# Mutating a minibinder against calcyphosin

The surface this binder covered on calcyphosin, a calcium-binding protein, was a patch of aromatic and aliphatic side chains on several helices, bordered by a loop carrying positive charge on one side and by acidic residues on the other. The binder was a 63-residue design with three helices.

Target sequence: MDAVDATIERLRAECLSRGVSGIQSLARFFRRLDQDKSRALDARELRRGLAELGMALDEAEAEGMCKRWDRDGSGTLDLEEFLRALRPPMSQAREAIIAAAFAKLDRNGDGVVTVDDLREVYSGRAHPKVRSGEWTEDEVLRHFLDNFDSPEKDGQVTLAEFQDYYSGLSTSMDTDEEFVAMMTHAWQL

Starting binder: SLKFRPPDLSFLFIEFLVLFQKYAPDDKELLEEVKEAYREGIEDLELGERFYELYAKFLKRIQ

Predicted starting complex, target first:
């Protein structure tokens, strides 16, 4: 295990100690920090961002991470590769079924799933609050959507957000078969 | 109608996992009981009521 691998494992453990949503919260924060959509952070930006989340990273660690995920030779870290590295390890089988579910929902192939796409597949009719009449199915869908942690609440979900959500749930499922079956039945794959 | 379909149970199960991780992550006995009830309900949808009752009870518990 090299020094950069040790750094990423420490950061992952720190995120997970805050609950499984800790990875999603970090991802949301850094995606907002990337306002110009460059998808790149330098070592200073990385350190400052993590410090705001209460996570320590020294300059050598930050420079090592920027070098590891420097896709274009600029000395900056590719944001989405960094976020992917933070996720708990997932098997190829789990990653494949997550991608398949997203692809089914993303009908026009533009990498974005809308609330209306989810509404056509999501089933809330069995929810206790829907059966009691306390909530409509649309209200249950809105509560379900809060789980994706969309920062704008604009009804758009990216593949990365979808992956972040299911990587957290994956830790509750012991086997690939169990996870794949759940996804298959929910999304009618 | 009260007849379950696979997506009806599977979305409840996904939402159970989210709530479980937030409110009762150390209760492994509950997780395994709910997982088993879910699997039984998917295999035979008329058995889905057991899973539904566990889910509804858990919702009351965490309110």
């Amino acid at each position: 295990m090299d020094a950069v691998d040790a750094t990423i494992e420490r950061l992952r453990a720190e995120c997970l100690s805050r609950g499984v949503s800790g990875i999603q919260s970090l991802a949301r924060f850094f995606r907002r920090l990337d306002q110009d959509k460059s998808r790149a952070l330098d070592a200073r930006e990385l350190r400052r961002g993590l410090a705001e989340l209460g996570m320590a990273l020294d300059e050598a660690e930050a420079e090592g991470m920027c070098k590891r995920w420097d896709r274009d030779g600029s000395g900056t870290l590719d944001l989405e590769e960094f976020l992917r590295a933070l996720r708990p390890p997932m098997s190829q089988a789990r990653e494949a079924i997550i991608a398949a579910a997203f692809a089914k929902l993303d009908r026009n192939g533009d990498g974005v799933v809308t609330v209306d796409d989810l509404r056509e597949v999501y089933s809330g009719r069995a929810h206790p609050k829907v059966r009691s009449g306390e909530w409509t199915e649309d209200e249950v869908l809105r509560h379900f959507l809060d789980n994706f942690d969309s920062p704008e609440k604009d009804g758009q979900v990216t593949l990365a957000e979808f992956q972040d959500y299911y990587s957290g749930l994956s830790t509750s499922m012991d086997t690939d078969e169990e996870f794949v079956a759940m996804m298959t039945h929910a999304w009618q794959l | 109608s009260l007849k379950f379909r696979p997506p009806d149970l599977s979305f409840l199960f996904i939402e159970f996992l989210v709530l479980f991780q937030k409110y009762a992550p150390d209760d492994k006995e509950l997780l395994e009981e709910v997982k088993e009830a879910y699997r039984e309900g998917i295999e035979d949808l008329e058995l889905g009521e057991r899973f539904y009752e566990l889910y509804a009870k858990f919702l009351k518990r965490i309110q």

The structures and binding effects here, however believable, were computed rather than measured. Each mutant was compared with the parent, meaning the best design up to that point. All mutations were in the binder.

## V18E and Q63D

Computed binding went down sharply, and the mutant could not be placed reliably on the target. V18, in helix 1, had rested against target N147, Y165 and L169, while the C-terminal Q63 only grazed target K129. Burying a carboxylate in that largely nonpolar site was the likelier problem, though the mutations were not tested separately.

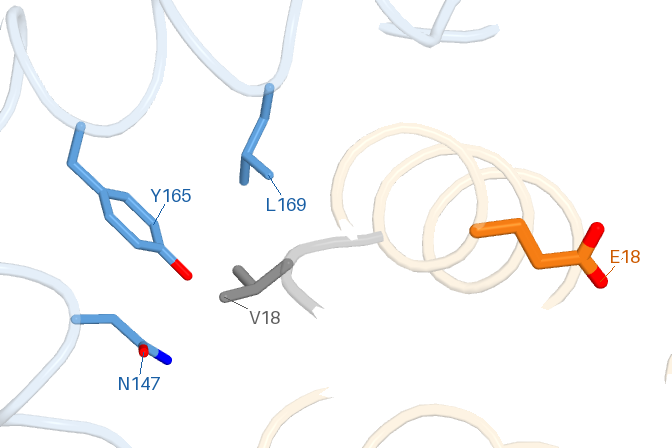
V18E overlaid on the parent's pose near N147, Y165 and L169, with the old side chain gray, the new one orange and target residues blue. Dashes in these pictures mark polar contacts in a single prediction; the discussion ignores those that don't recur across predictions.

## E15R and Y52F

This mutant was expected to be a much weaker binder, with no dependable docked structure. E15 in helix 1 had hydrogen-bonded to target Y122 and lain against F144; Y52 in helix 3 had covered target P128 and R131. Arginine reversed a charge and added bulk, while phenylalanine removed a hydroxyl. Either could have contributed.

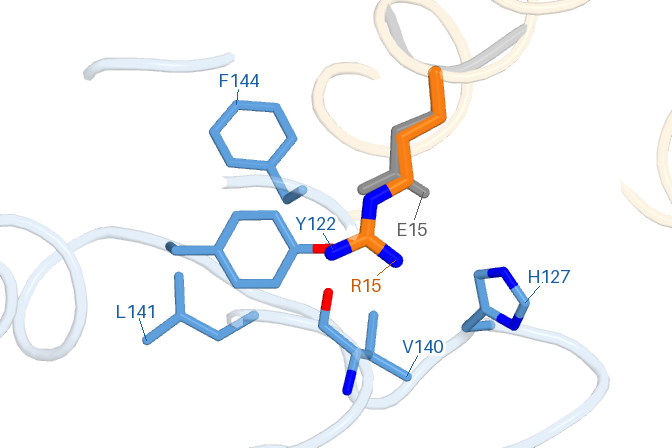
E15R overlaid on the parent's pose, with target Y122, H127 and F144.

## I14V and L59F

Computed binding stayed about level. In helix 1, the smaller V14 kept the contacts with target Y165 and M182 and also met F144. In helix 3, F59 traded target P128 for H127 and K129. Both positions stayed hydrophobic and found partners, which may explain the tolerance. Neither mutation was kept.

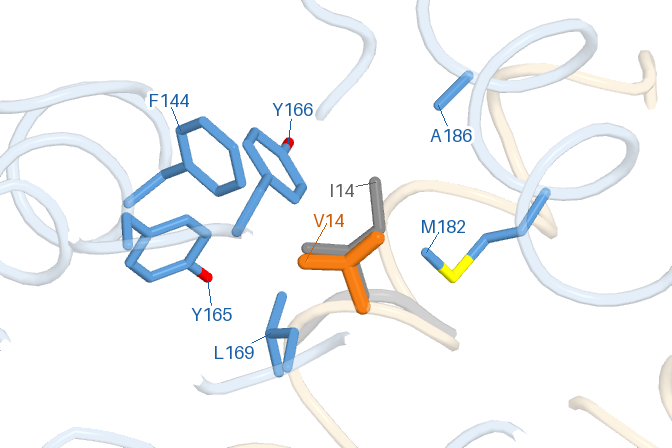
I14V among target F144, Y165 and M182.

## F11E and F13W

Predicted binding fell steeply, leaving no trustworthy pose. Both positions lay in helix 1, where F11 had nestled among target Y122, S123, F144, A186 and W187, and F13 had leaned on target M173 and M182. Glutamate probably suited the aromatic pocket poorly, and tryptophan may have crowded the methionines.

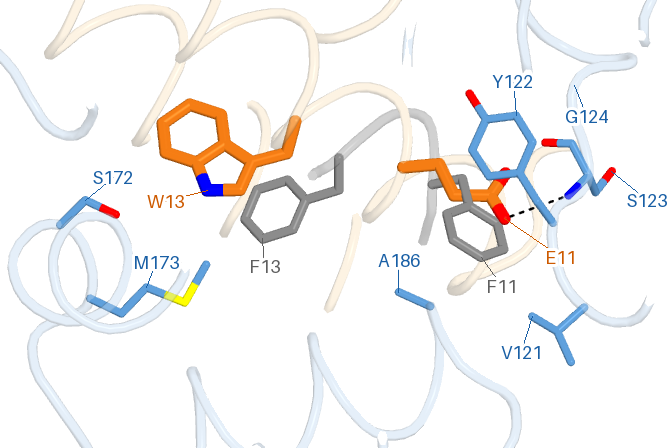
F11E and F13W, with target Y122, S123, M173 and A186.

## F11M and E49T

The mutant was expected to bind far more weakly, and its position on the target was uncertain. E49 in helix 3 had only brushed target R131. Methionine kept position 11 hydrophobic but gave up the flat ring, so the pocket may have needed shape as well as greasiness. An effect of E49T could not be excluded.

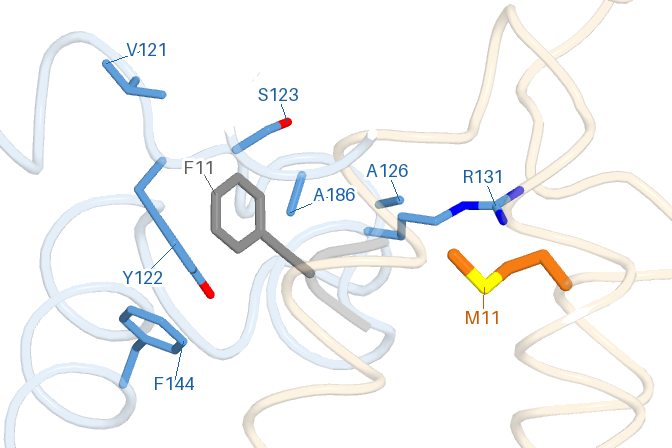
F11M overlaid on the parent's pose beside target Y122, F144 and A186.

## D8E and E32N

Computed binding hardly moved. In helix 1, E8 preserved the salt bridge to target R125 and the hydrogen bond to S123 but lost touch with A126. In helix 2, N32 removed a negative charge near target D174. Any relief may have been offset, since binder R5 and F11 left target S123 and binder L12 left A126. The parent was retained.

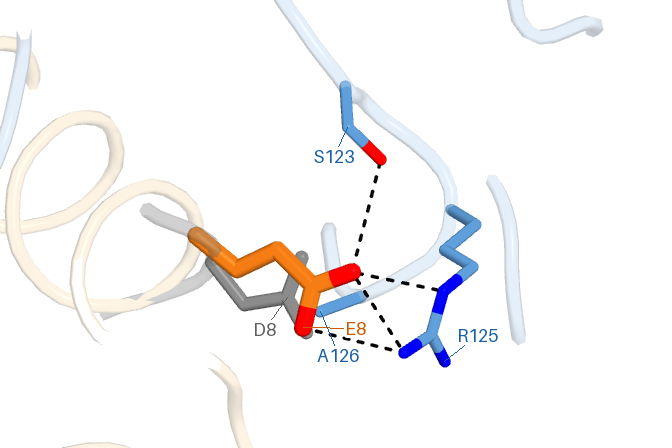
D8E beside target S123, R125 and A126.

## D8Y and L12S

Here computed binding went down a long way, and no convincing complex emerged. Tyrosine could not reproduce the salt bridge from D8 to target R125, and serine removed most of the helix 1 side chain that had covered target A126 and H127. Weakening both holds on the same loop may have been too much.

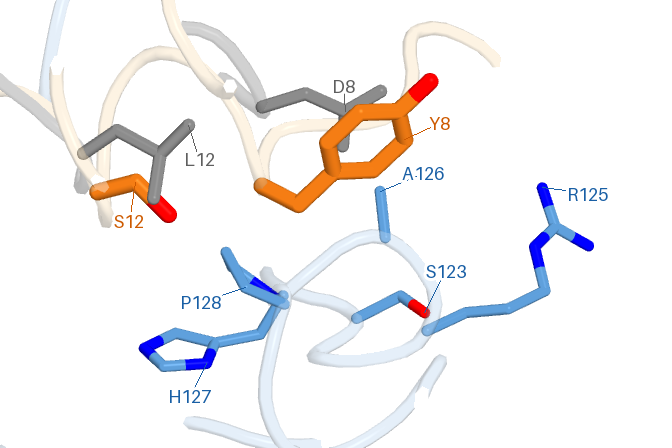
D8Y and L12S along target S123, R125, A126 and H127.

## F4K and K35L

A much weaker binder was predicted, without a settled binding mode. F4, in the N-terminal loop, had lain on target A126, so lysine brought positive charge to an already basic region. K35 in helix 2 had formed salt bridges with target D174 and E178 and a hydrogen bond to the S172 backbone, none of which a leucine side chain could supply.

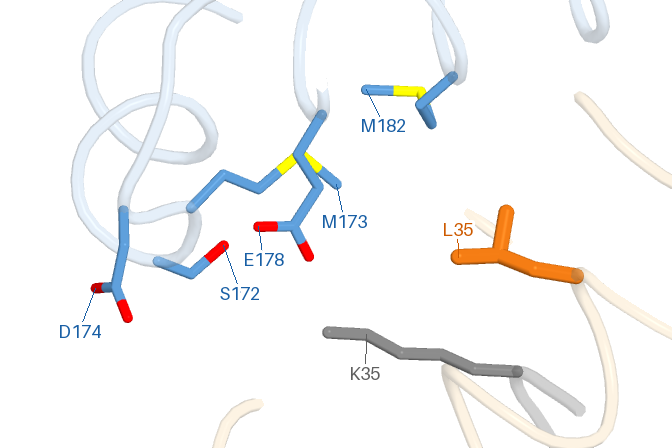
K35L facing target S172, D174 and E178.

## F11Y and Y38L

Computed binding dropped heavily. Of the pocket residues that F11 had reached, Y11 retained only target Y122, suggesting that the extra hydroxyl fitted badly. L38 in helix 2 lost the tyrosine's faint contact with target M182 and H185. Binder R5 and D8 also lost their hydrogen bonds to target S123, and binder P7 came off Q188.

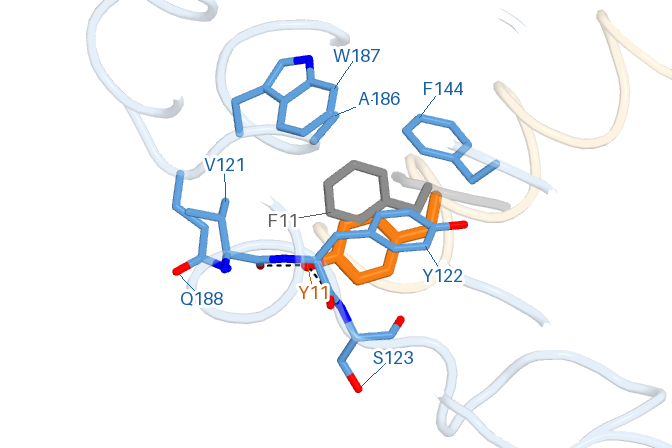
F11Y with target Y122, F144, A186 and W187.

## P7S and L19D

Computed binding went up, and this mutant became the parent. Near the start of helix 1, S7 touched target A186 where proline had touched Q188. Position 19, farther along, had no lasting target contact before or after. Binder L17 gained target L169, but binder D8 and Q21 lost hydrogen bonds to target S123 and S172, and F11 left S123. These contacts did not readily explain the gain.

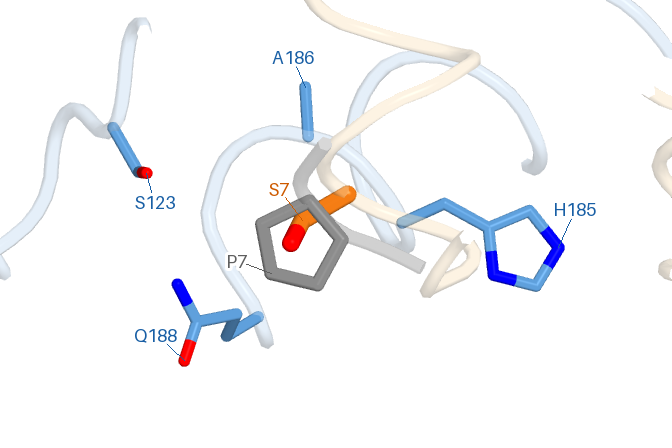
P7S near target H185, A186 and Q188.

## D8E and L12T

Predicted binding was essentially unchanged from the new parent. E8 again held the salt bridge to target R125 while leaving A126, and the shorter T12 kept target A126 but not H127. Elsewhere, binder F4 gained target R131 and F11 gained V121, while R5 lost its hydrogen bond to S123. The changes seemed to balance, and neither mutation was adopted here.

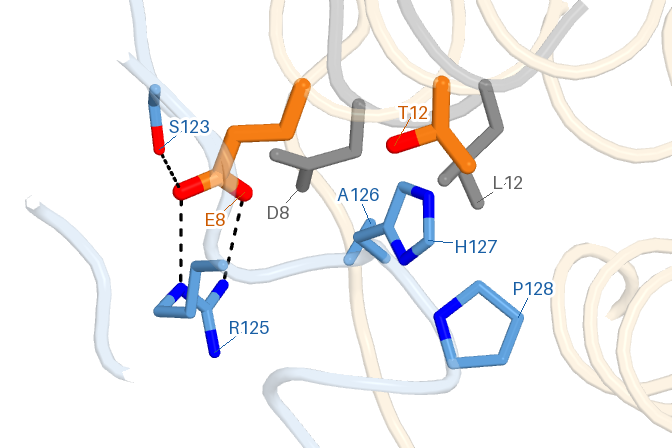
D8E and L12T beside target R125, A126 and H127.

## R5M and F13M

This mutant was expected to bind about as well as the parent, which stayed in place. In the N-terminal loop, M5 gave up a hydrogen bond to target S123 but also removed a positive charge beside R125, plausibly an even trade. M13 kept target M182 and lost M173, which binder L17 picked up. Binder Q21 regained its hydrogen bond to target S172.

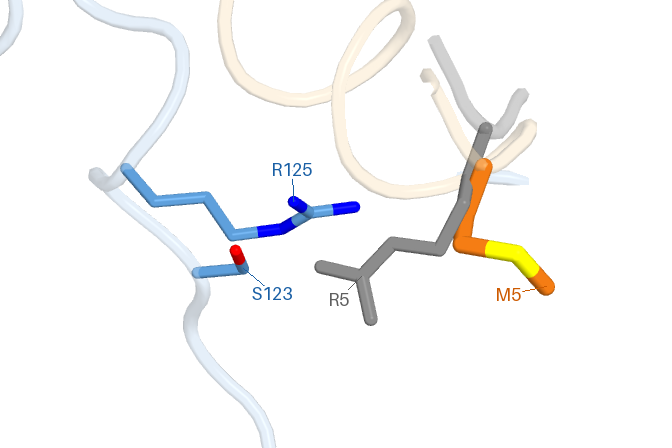
R5M next to target S123 and R125.

## L12T and Y52L

A stronger binder was predicted, and both mutations were carried forward. T12 stayed against target A126 and added a hydrogen bond to the H127 backbone. L52 kept target R131 and shifted from P128 to A126. Binder D8 recovered its hydrogen bond to target S123, and F4 and F11 gained R131 and V121, although L2 and R5 lost contacts.

The pair appeared to fit the target loop more closely. L12T had brought no gain alongside D8E, so the benefit may have depended on its partner, but Y52L was never tested alone.

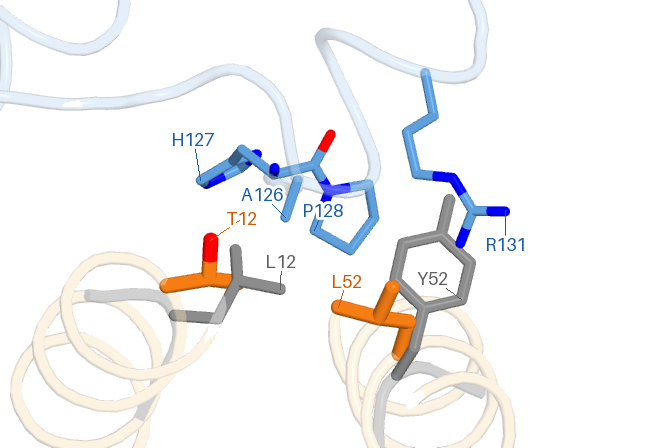
Y52L and L12T around target A126, H127, P128 and R131.

## F11Y and F13D

Computed binding plunged, and the mutant had no reliable docking position. In the parent, F11 had sat among target V121, Y122, S123, A186 and W187. Tyrosine again added a hydroxyl there, while aspartate put a charge where F13 had met target M173 and M182. Both plausibly disrupted nonpolar packing.

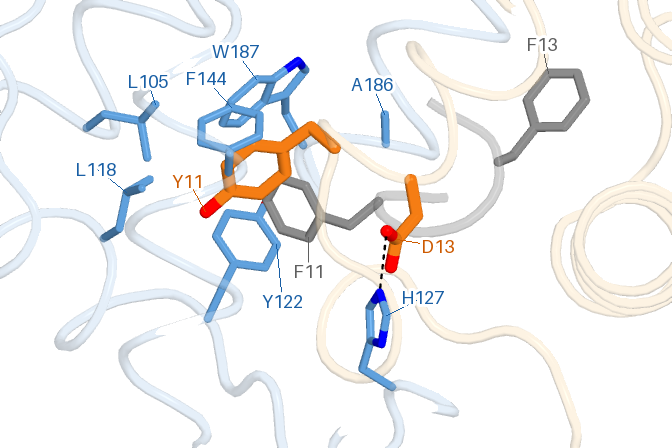
F11Y and F13D, with target Y122, F144, A186 and W187.

## F4H and F13M

The expectation was a far weaker binder, again with no clear pose. F4 had by now spread across target R125, A126 and R131, and the smaller, more polar histidine may have covered them poorly. F13M had been tolerated alongside R5M, which pointed toward F4H, although that was in an earlier parent.

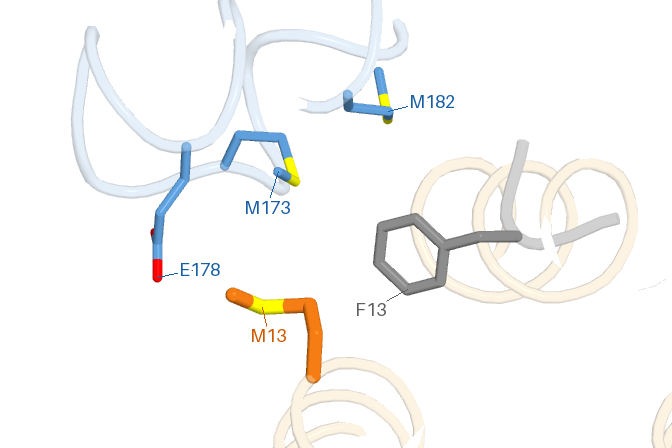
F13M overlaid on the parent's pose near target M173, E178 and M182.

## F11E and I42S

Computed binding went down, though less drastically than with the other F11 mutants. E11 kept target Y122 and hydrogen-bonded to the S123 backbone, but lost V121, A186 and W187. In helix 2, S42 scarcely reached target H185, which isoleucine had packed against. Binder V18 and Q21 also left target L169 as L17 met it. The new hydrogen bond apparently could not repay the lost packing.

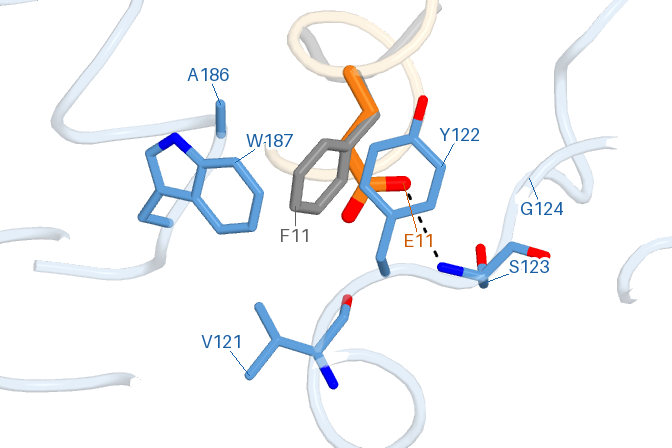
F11E with target V121, Y122, S123, A186 and W187.

## E15K and L31M

Computed binding held steady, and the parent was kept. K15 stayed against target H127 but lost the hydrogen bond to Y122. M31 in helix 2 lost a marginal contact with target S172. Binder I14 and V18 left target Y165, while I14 and L17 gained L169. Positive charge at position 15 was thus tolerable here, so charge alone seemed insufficient to explain the earlier E15R and Y52F result.

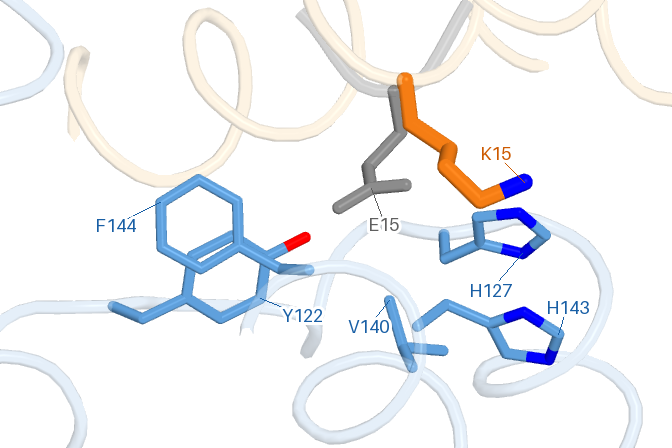
E15K near target Y122, H127 and F144.

## The resulting design and what the target favored

The best design carried P7S, L12T, L19D and Y52L. It was expected to be a much stronger binder than the starting design, and its interface was predicted with confidence.

Final binder: SLKFRPSDLSFTFIEFLVDFQKYAPDDKELLEEVKEAYREGIEDLELGERFLELYAKFLKRIQ

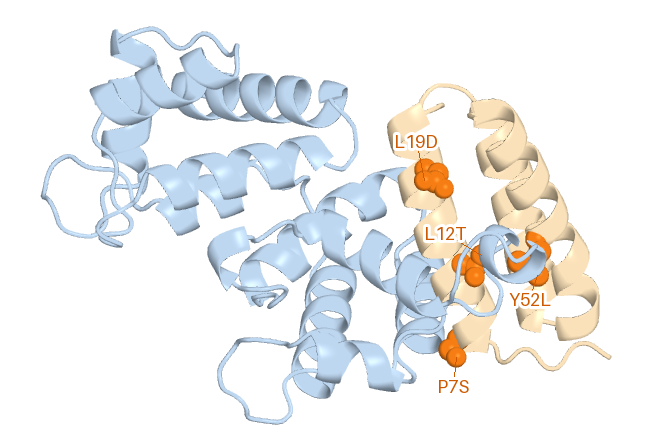
The final complex, with the target pale blue, the binder pale orange and side chains differing from the start as orange spheres.

The predictions favored a hydrophobic face on helix 1, centered on F11 against target V121, Y122, A186 and W187. Every mutant that replaced F11 lost computed binding, though each carried a second mutation. Beside it, binder F13 covered target M173 and M182, I14 met Y165, Y166 and M182, and V18 met Y165 and L169. Valine at 14 and, in one setting, methionine at 13 were tolerated.

Along the target loop, the predictions favored phenylalanine at binder position 4 and an acid at 8 to pair with target R125. They also favored threonine at 12, bonding to the target H127 backbone, together with leucine at 52 against A126 and R131. Binder E49 formed a salt bridge with target R131 in the final model. On the acidic side, binder K35 and R39 paired with target D174 and E178, while I42 rested on H185.

The changes to avoid, as far as paired mutations could show, were acids at binder positions 11, 13 and 18, polar replacements for F4, and loss of the charges at 8 and 35. Positions 5, 15, 31, 32 and 59 each accepted a substitution with little change in predicted binding.